Nanobody variants against a DUF503 domain-containing protein

Target, a DUF503 domain-containing protein: MTIGFCLLELYLPESGSLKGKRSILEGLTKRVRNKFNISISELSDNDLWQKAVLGVAIVCNDSRHANQVLSKVVDLVQKDHRVHLVDYSLEMI

Starting nanobody (both chains numbered sequentially): QVQLVESGGGLVQAGGSLRLSCAASRRGSKLISVAWFRQAPGKEREFVAKINILTDVQTYGDSVKGRFTISRDNAEYLVYLQMDSLKPEDTAVYYCAALFRRYVGGKREYDLYWGQGTQVTVSS

Predicted structure:
């Protein structure tokens, strides 16, 4: 049994407000959930509407599969031009 | 000190090509991403292309996908926008925007800088 875990640190220079940030992140997380069998949630809750941290998790029997899926999630997140990936980490537990 | 210099704009006939350059650097900071935007008179600013320096992932606006290519020169802090098959509708001022990361008191800070813009005119 393998748990794959990915942290994504994001910068959102065009969000304009906390409401704008939430709208961008809700759309992004919905797209990720629609394409992959994973759990995704915003882990940060701060006053800065230009920053966010997303957590992504997958449970499976194959660490190579978990890594491949999480890597594709990282790629998909970067396709949203309103979102800048500024750091990320991948870990298998 | 920030240095963000755009170049390569000009006049070109429809069907032609141009290459824009963005030289983006900031002392004591790491370049994270570079994006191109454009704005035509009377229109809202439009996203054109982005490259993430950390991952080399490229993103394009729908109106330019397949015609424009964003790339970088690792050795010179240069980001290019190759614009092929240009149309009169591509006429606009093109802006480079660069995202930098720096440390202030041990904390990560992010700053987005915009260039002054370079005019691209595509004649029919």
């Amino acid at each position: 049994m393998t748990i794959g875990f990915c942290l994504l640190e994001l910068y959102l220079p065009e969000s304009g407000s906390l409401k704008g940030k939430r709208s961008i992140l809700e759309g992004l997380t919905k797209r990720v959930r629609n394409k992959f069998n994973i759990s995704i949630s915003e882990l940060s809750d701060n006053d800065l509407w230009q920053k966010a941290v997303l957590g992504v998790a997958i449970v499976c029997n194959d660490s190579r599969h978990a890594n491949q899926v999480l890597s594709k999630v990282v790629d998909l997140v970067q396709k949203d031009h309103r979102v800048h990936l500024v750091d990320y980490s991948l870990e298998m537990i | 000190q920030v240095q963000l210099v755009e170049s390569g704009g000009g006049l070109v006939q429809a069907g032609g090509s141009l290459r824009l350059s963005c030289a983006a650097s900031r002392r004591g900071s790491k370049l994270i991403s570079v994006a191109w935007f454009r704005q035509a008179p009377g229109k809202e600013r439009e996203f054109v292309a982005k490259i993430n320096i950390l991952t080399d992932v490229q993103t394009y606006g729908d109106s330019v996908k397949g015609r424009f290519t964003i790339s970088r020169d690792n050795a010179e802090y240069l980001v290019y926008l190759q614009m092929d098959s240009l149309k009169p509708e591509d006429t606009a001022v093109y802006y480079c925007a660069a995202l930098f990361r720096r440390y202030v008191g041990g904390k990560r800070e992010y700053d987005l800088y915009w260039g002054q813009g370079t005019q691209v005119t595509v004649s029919s």

Every structure and binding outcome described here came from prediction, and none from measurement.

Variant 1. In the presence of p.Tyr110Lys, predicted binding to the target appeared greatly diminished. In the parent sequence, Tyr110 of CDR3 hydrogen-bonded to target Glu9 and lay against target Tyr11, Lys51 and Val86. The lysine variant could not be placed reliably on the target. A positive charge beside target Lys51, on a partly hydrophobic patch, was a plausible cause. Tyr110 was retained.

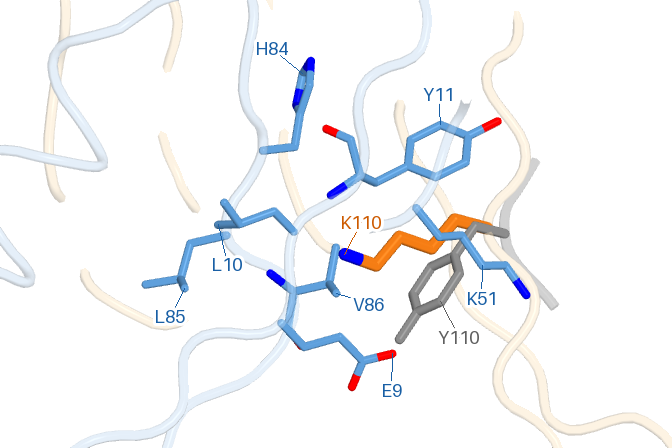
Variant p.Tyr110Lys laid onto the parent pose near target Glu9, Tyr11, Lys51 and Val86, with the old side chain gray, the new one orange and target residues blue. These views use one predicted model apiece and draw its polar contacts as dashes; only those that persist from model to model count as bonds in the text.

Variant 2. Relative to the parent sequence, p.Thr55Gln seemed to strongly disfavor complex formation in the prediction. Thr55 of CDR2 had rested against Gln78, on a target helix, and hydrogen-bonded to it. With glutamine, no dependable binding arrangement emerged. Glutamine can also form hydrogen bonds, but its longer, more flexible side chain may have been ill suited to such a close partner. Thr55 stayed.

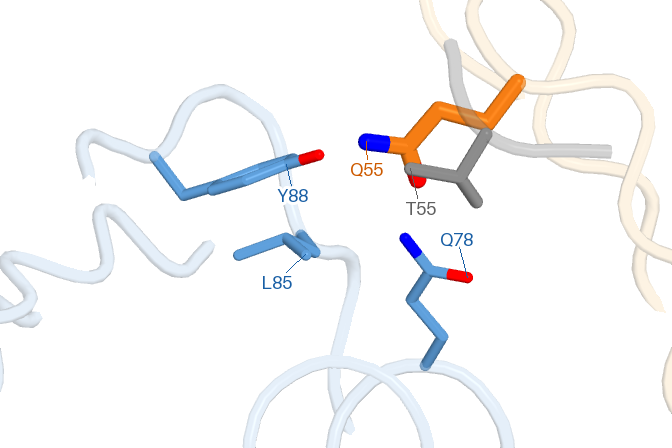
The p.Thr55Gln site with target Gln78, Leu85 and Tyr88.

Variant 3. The bottom line on p.Val57Phe was improved predicted binding. Val57 of CDR2 had touched only target Gln78, whereas phenylalanine extended across Asp75, Gln78 and Lys79 of the same helix. These residues have polar tips, but their aliphatic stems can support a flat ring, and the wider coverage probably explained the gain. This variant became the parent sequence.

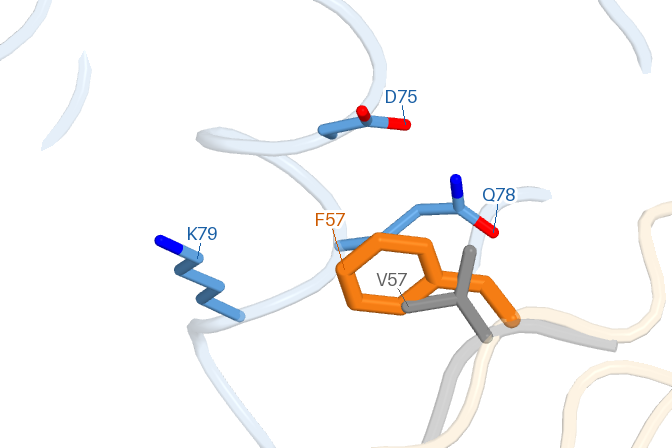
The p.Val57Phe site with target Asp75, Gln78 and Lys79.

Variant 4. With p.Ile32Asp present, modelled binding appeared sharply reduced. Ile32 of CDR1 had made a hydrophobic contact with Val86, on a target strand, and the mutation left the complex without a trustworthy model. A carboxylate is costly to remove from water and gains little from a valine neighbor, which likely made it a poor substitute. Ile32 was kept.

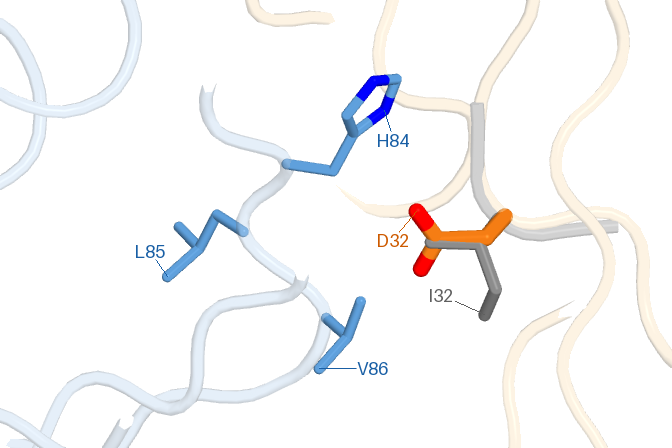
Variant p.Ile32Asp laid onto the parent pose beside target His84, Leu85 and Val86.

Variant 5. Compared with the parent sequence, p.Leu112Ile was predicted to disfavor complex formation. Leu112 of CDR3 sat against Pro13 in a target loop. Isoleucine kept that contact and also reached target Tyr11, so the contacts did not explain the decline. Branching closer to the backbone may have suited this part of CDR3 less well. The mutation was dropped.

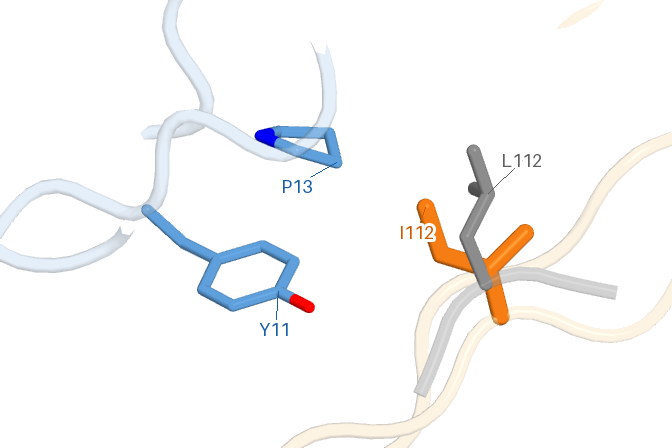
The p.Leu112Ile site with target Tyr11 and Pro13.

Variant 6. For p.Tyr110Phe, the net result was essentially unchanged predicted binding. Removing the hydroxyl removed the hydrogen bond to target Glu9. The ring still lay against target Tyr11, Lys51 and Val86, and a backbone hydrogen bond to Tyr11, present in this parent, survived. Binder Leu54 lost touch with target Val86. The result suggested that nonpolar contact mattered more at position 110 than the hydroxyl did. The parent sequence stood.

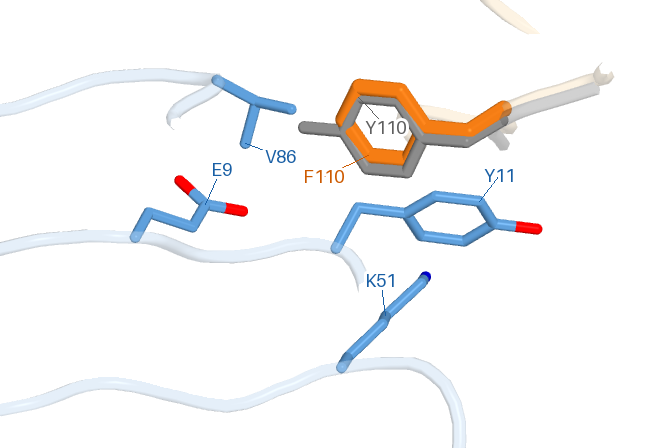
The p.Tyr110Phe site with target Glu9, Tyr11, Lys51 and Val86.

Variant 7. In the presence of p.Phe57Gln, computed binding appeared much weaker. Where the binder's phenylalanine had spanned target Asp75, Gln78 and Lys79, glutamine met only Gln78. A flexible amide might seem a natural match for a polar helix, but it apparently could not replace the broad, rigid face of the ring. Phe57 was retained.

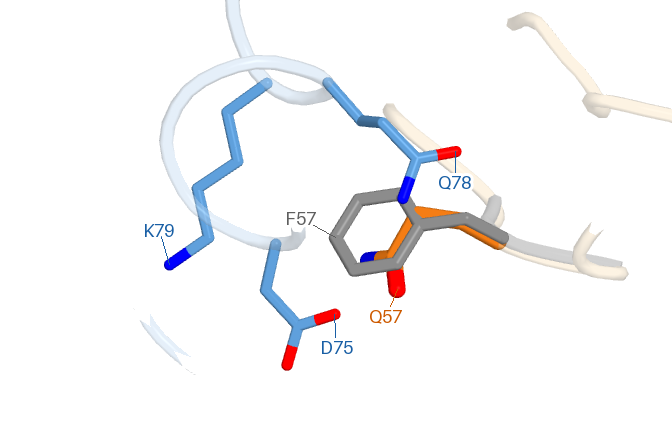
The p.Phe57Gln site with target Asp75, Gln78 and Lys79.

Variant 8. Relative to the parent sequence, p.Leu99Met seemed to disfavor the modelled complex. Leu99 of CDR3 lay against target Tyr11 and His84. Methionine kept both and added target Pro13, while binder Arg45 gained a salt bridge to target Glu14. These additions did not account for the poorer outcome, although ordering a longer, more flexible side chain may have carried a cost. Leu99 stayed.

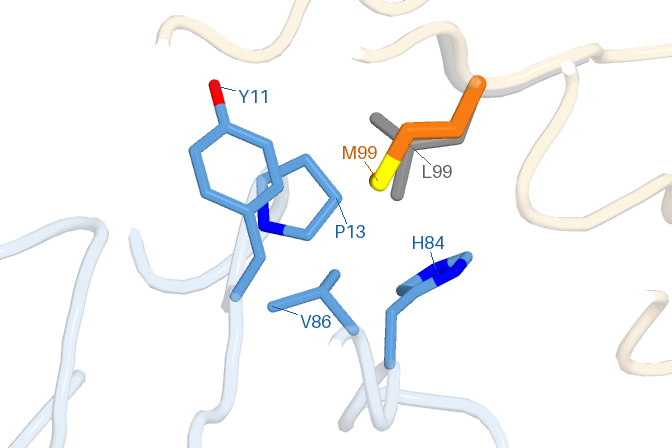
The p.Leu99Met site with target Tyr11, Pro13, His84 and Val86.

Variant 9. The verdict on p.Phe57Leu was far poorer predicted binding. The binder's ring had covered target Asp75, Gln78 and Lys79, and with leucine in its place the nanobody's position became uncertain. Hydrophobicity alone therefore seemed insufficient, and a flat shape probably mattered. Why leucine gave no reliable model when the original valine had was unclear. Phe57 was kept.

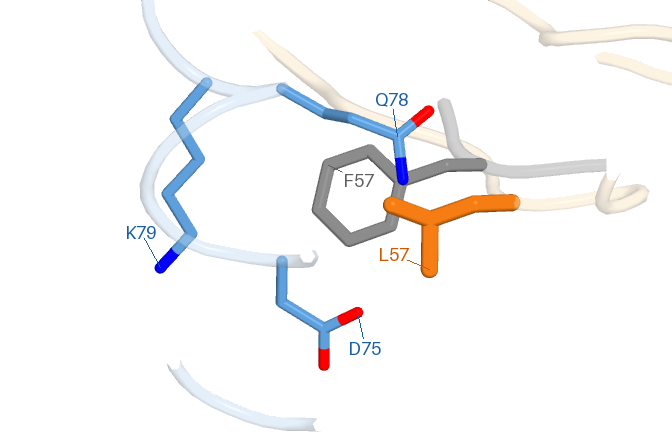
The p.Phe57Leu site with target Asp75, Gln78 and Lys79.

Variant 10. With p.Tyr110Asp, predicted binding appeared severely diminished. No convincing complex was obtained, so the new contacts could not be read. Aspartate was likely too short and polar to cover target Tyr11, Lys51 and Val86 as the binder's tyrosine had, and it would have brought a negative charge toward the former hydrogen-bond partner, target Glu9. Both charge signs had now fared badly here, and Tyr110 remained.

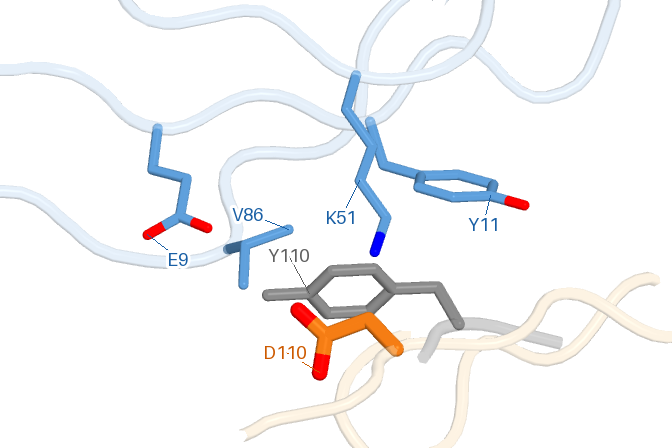
The p.Tyr110Asp site with target Glu9, Tyr11, Lys51 and Val86.

Variant 11. Against the parent sequence, p.Leu112Tyr was predicted to favor complex formation. Tyrosine preserved leucine's contact with target Pro13 and extended to target His84. Aromatic rings pair well with both proline and histidine, so bridging the two plausibly supplied the gain. Binder Tyr110 lost its hydrogen bond to target Glu9, consistent with that bond being dispensable. This variant, carrying p.Val57Phe+p.Leu112Tyr, became the parent sequence.

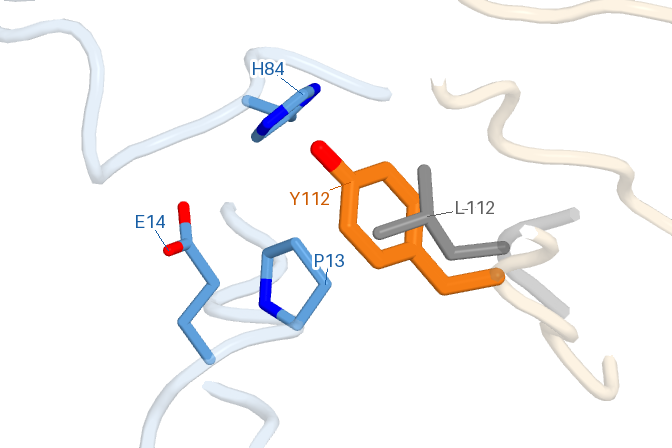
The p.Leu112Tyr site with target Pro13, Glu14 and His84.

Variant 12. On balance, p.Arg101Met left predicted binding unaffected. Arg101 of CDR3 had only grazed target Val86, and methionine made no persistent contact with the target. The position appeared peripheral, with little to lose from removing the charge and little for a hydrophobic replacement to rest on. The mutation was not adopted.

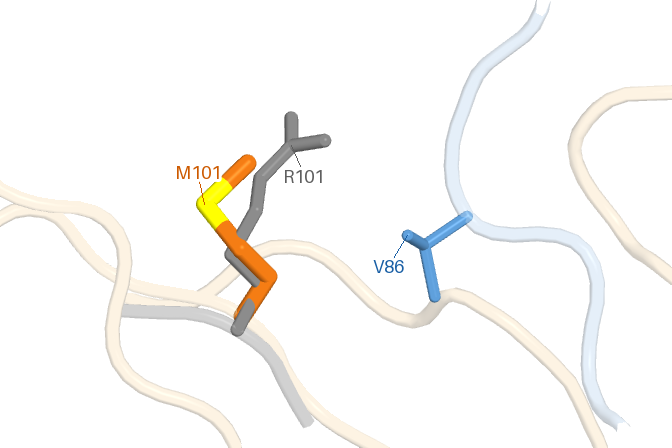
The p.Arg101Met site with target Val86.

Variant 13. In the presence of p.Leu99Thr, modelled binding appeared much the same. Threonine still touched target Tyr11 and replaced leucine's packing against target His84 with a hydrogen bond. Elsewhere, binder Thr55 reached target Tyr88, and binder Tyr110 regained hydrogen bonds to target Glu9 and, through the backbone, Tyr11. Binder Lys50 lost its bond to the backbone of target Asp80. The gains and losses seemed to offset one another, and Leu99 was retained.

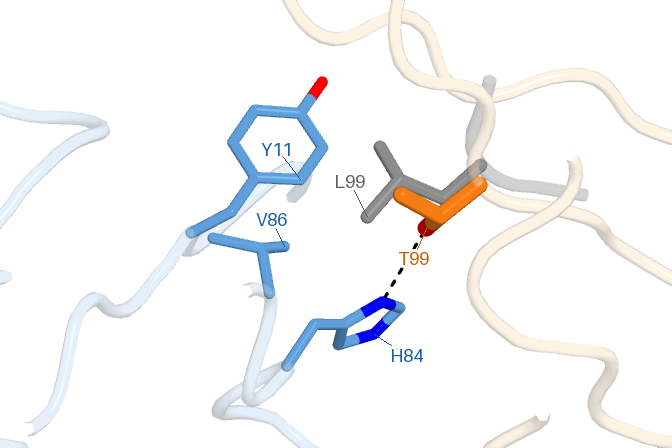
The p.Leu99Thr site with target Tyr11, His84 and Val86.

Variant 14. Relative to the parent sequence, p.Tyr110Arg seemed to disfavor complex formation in the model. Arginine kept tyrosine's contacts with target Tyr11 and Val86 and formed a salt bridge to target Glu9, but its charge lay close to that of target Lys51. Binder Arg101 gained a salt bridge to target Asp87, while binder Leu54 left target Val86. Repulsion from Lys51 and the cost of shielding a charge from water may have outweighed the new ion pairs. Tyr110 stayed.

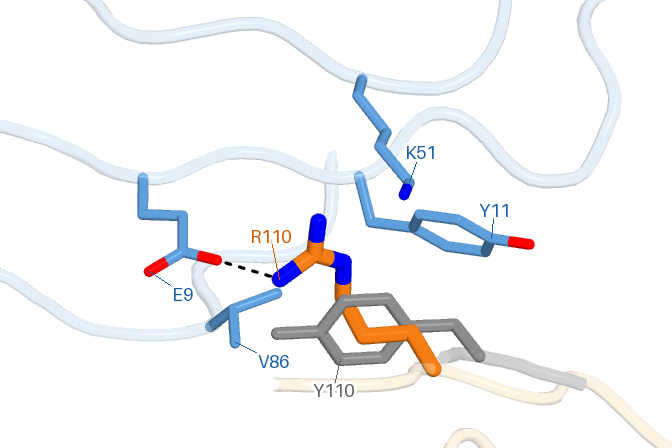
The p.Tyr110Arg site with target Glu9, Tyr11, Lys51 and Val86.

Variant 15. The bottom line on p.Tyr110Ile was little change in predicted binding. Isoleucine maintained contact with target Tyr11 and Val86 but no longer met target Lys51. Binder Lys50 settled against target His84, and binder Leu54 exchanged target Val86 for Tyr88. Together with the earlier substitutions, this implied that position 110 needed an uncharged, hydrophobic side chain, though not necessarily a ring. The parent sequence was kept.

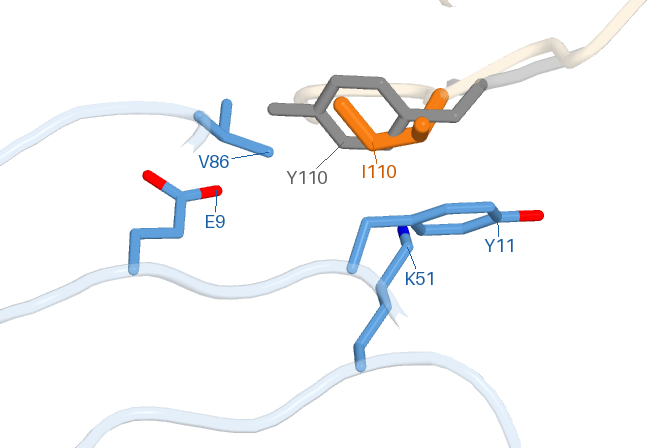
The p.Tyr110Ile site with target Glu9, Tyr11, Lys51 and Val86.

Variant 16. With p.Phe57Tyr, predicted binding appeared unaffected. Tyrosine covered target Asp75, Gln78 and Lys79 as phenylalanine had, and its hydroxyl found no hydrogen-bond partner on the target. Binder Lys50 gained contact with target His81 and lost its bond to the backbone of target Asp80. The shared aromatic ring seemed to be what counted, and Phe57 was retained.

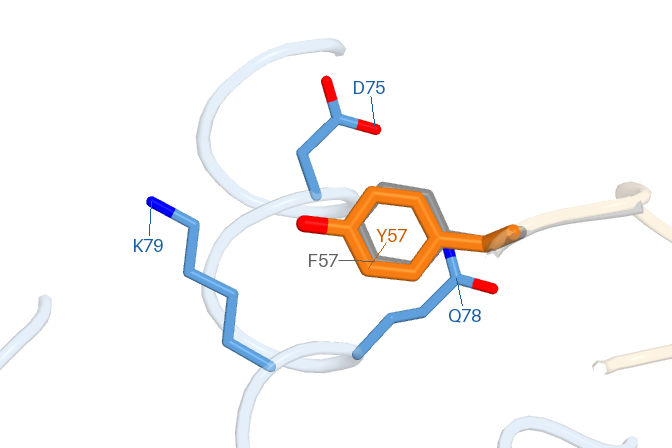
The p.Phe57Tyr site with target Asp75, Gln78 and Lys79.

The best design overall was p.Val57Phe+p.Leu112Tyr. Its predicted binding was far better than that of the starting nanobody, and its interface was modelled with confidence.

Final sequence: QVQLVESGGGLVQAGGSLRLSCAASRRGSKLISVAWFRQAPGKEREFVAKINILTDFQTYGDSVKGRFTISRDNAEYLVYLQMDSLKPEDTAVYYCAALFRRYVGGKREYDYYWGQGTQVTVSS

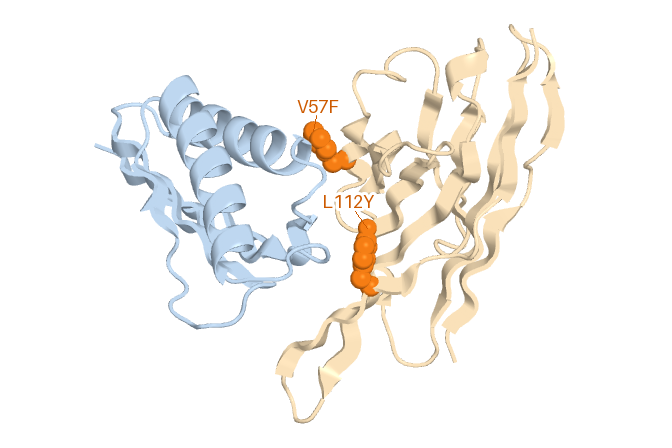
The whole final complex, with the target pale blue, the binder pale orange and the side chains changed by p.Val57Phe+p.Leu112Tyr as orange spheres.

The predictions favored aromatic side chains at two separate sites. Binder position 57 did best with phenylalanine or tyrosine across the target helix at Asp75, Gln78 and Lys79, and position 112 did best with tyrosine spanning target Pro13 and His84. On the target strands, the models favored hydrophobic cover, with Ile32 against target Val86 and tyrosine, phenylalanine or isoleucine at binder position 110 against target Tyr11 and Val86. Compact side chains suited two further positions: threonine at binder 55 beside target Gln78, and leucine or threonine at binder 99 beside target Tyr11 and His84.

Other contacts persisted from start to finish but were never tested by mutation. Binder Lys50, Asn52 and Thr59 hydrogen-bonded to the target backbone, and binder Ser33 to target His84. Binder Arg108 formed salt bridges with target Glu9 and Asp87, while binder Phe47 and Leu54 lay against target His81 and Val86, respectively.

The predictions argued against a charge of either sign at binder position 110, aspartate at 32, glutamine at 55, glutamine or leucine at 57, methionine at 99 and isoleucine at 112. Extra contacts or salt bridges did not by themselves improve predicted binding. What the models favored on this target was broad aromatic contact at binder positions 57 and 112, with the hydrophobic cover over target Tyr11 and Val86 left intact.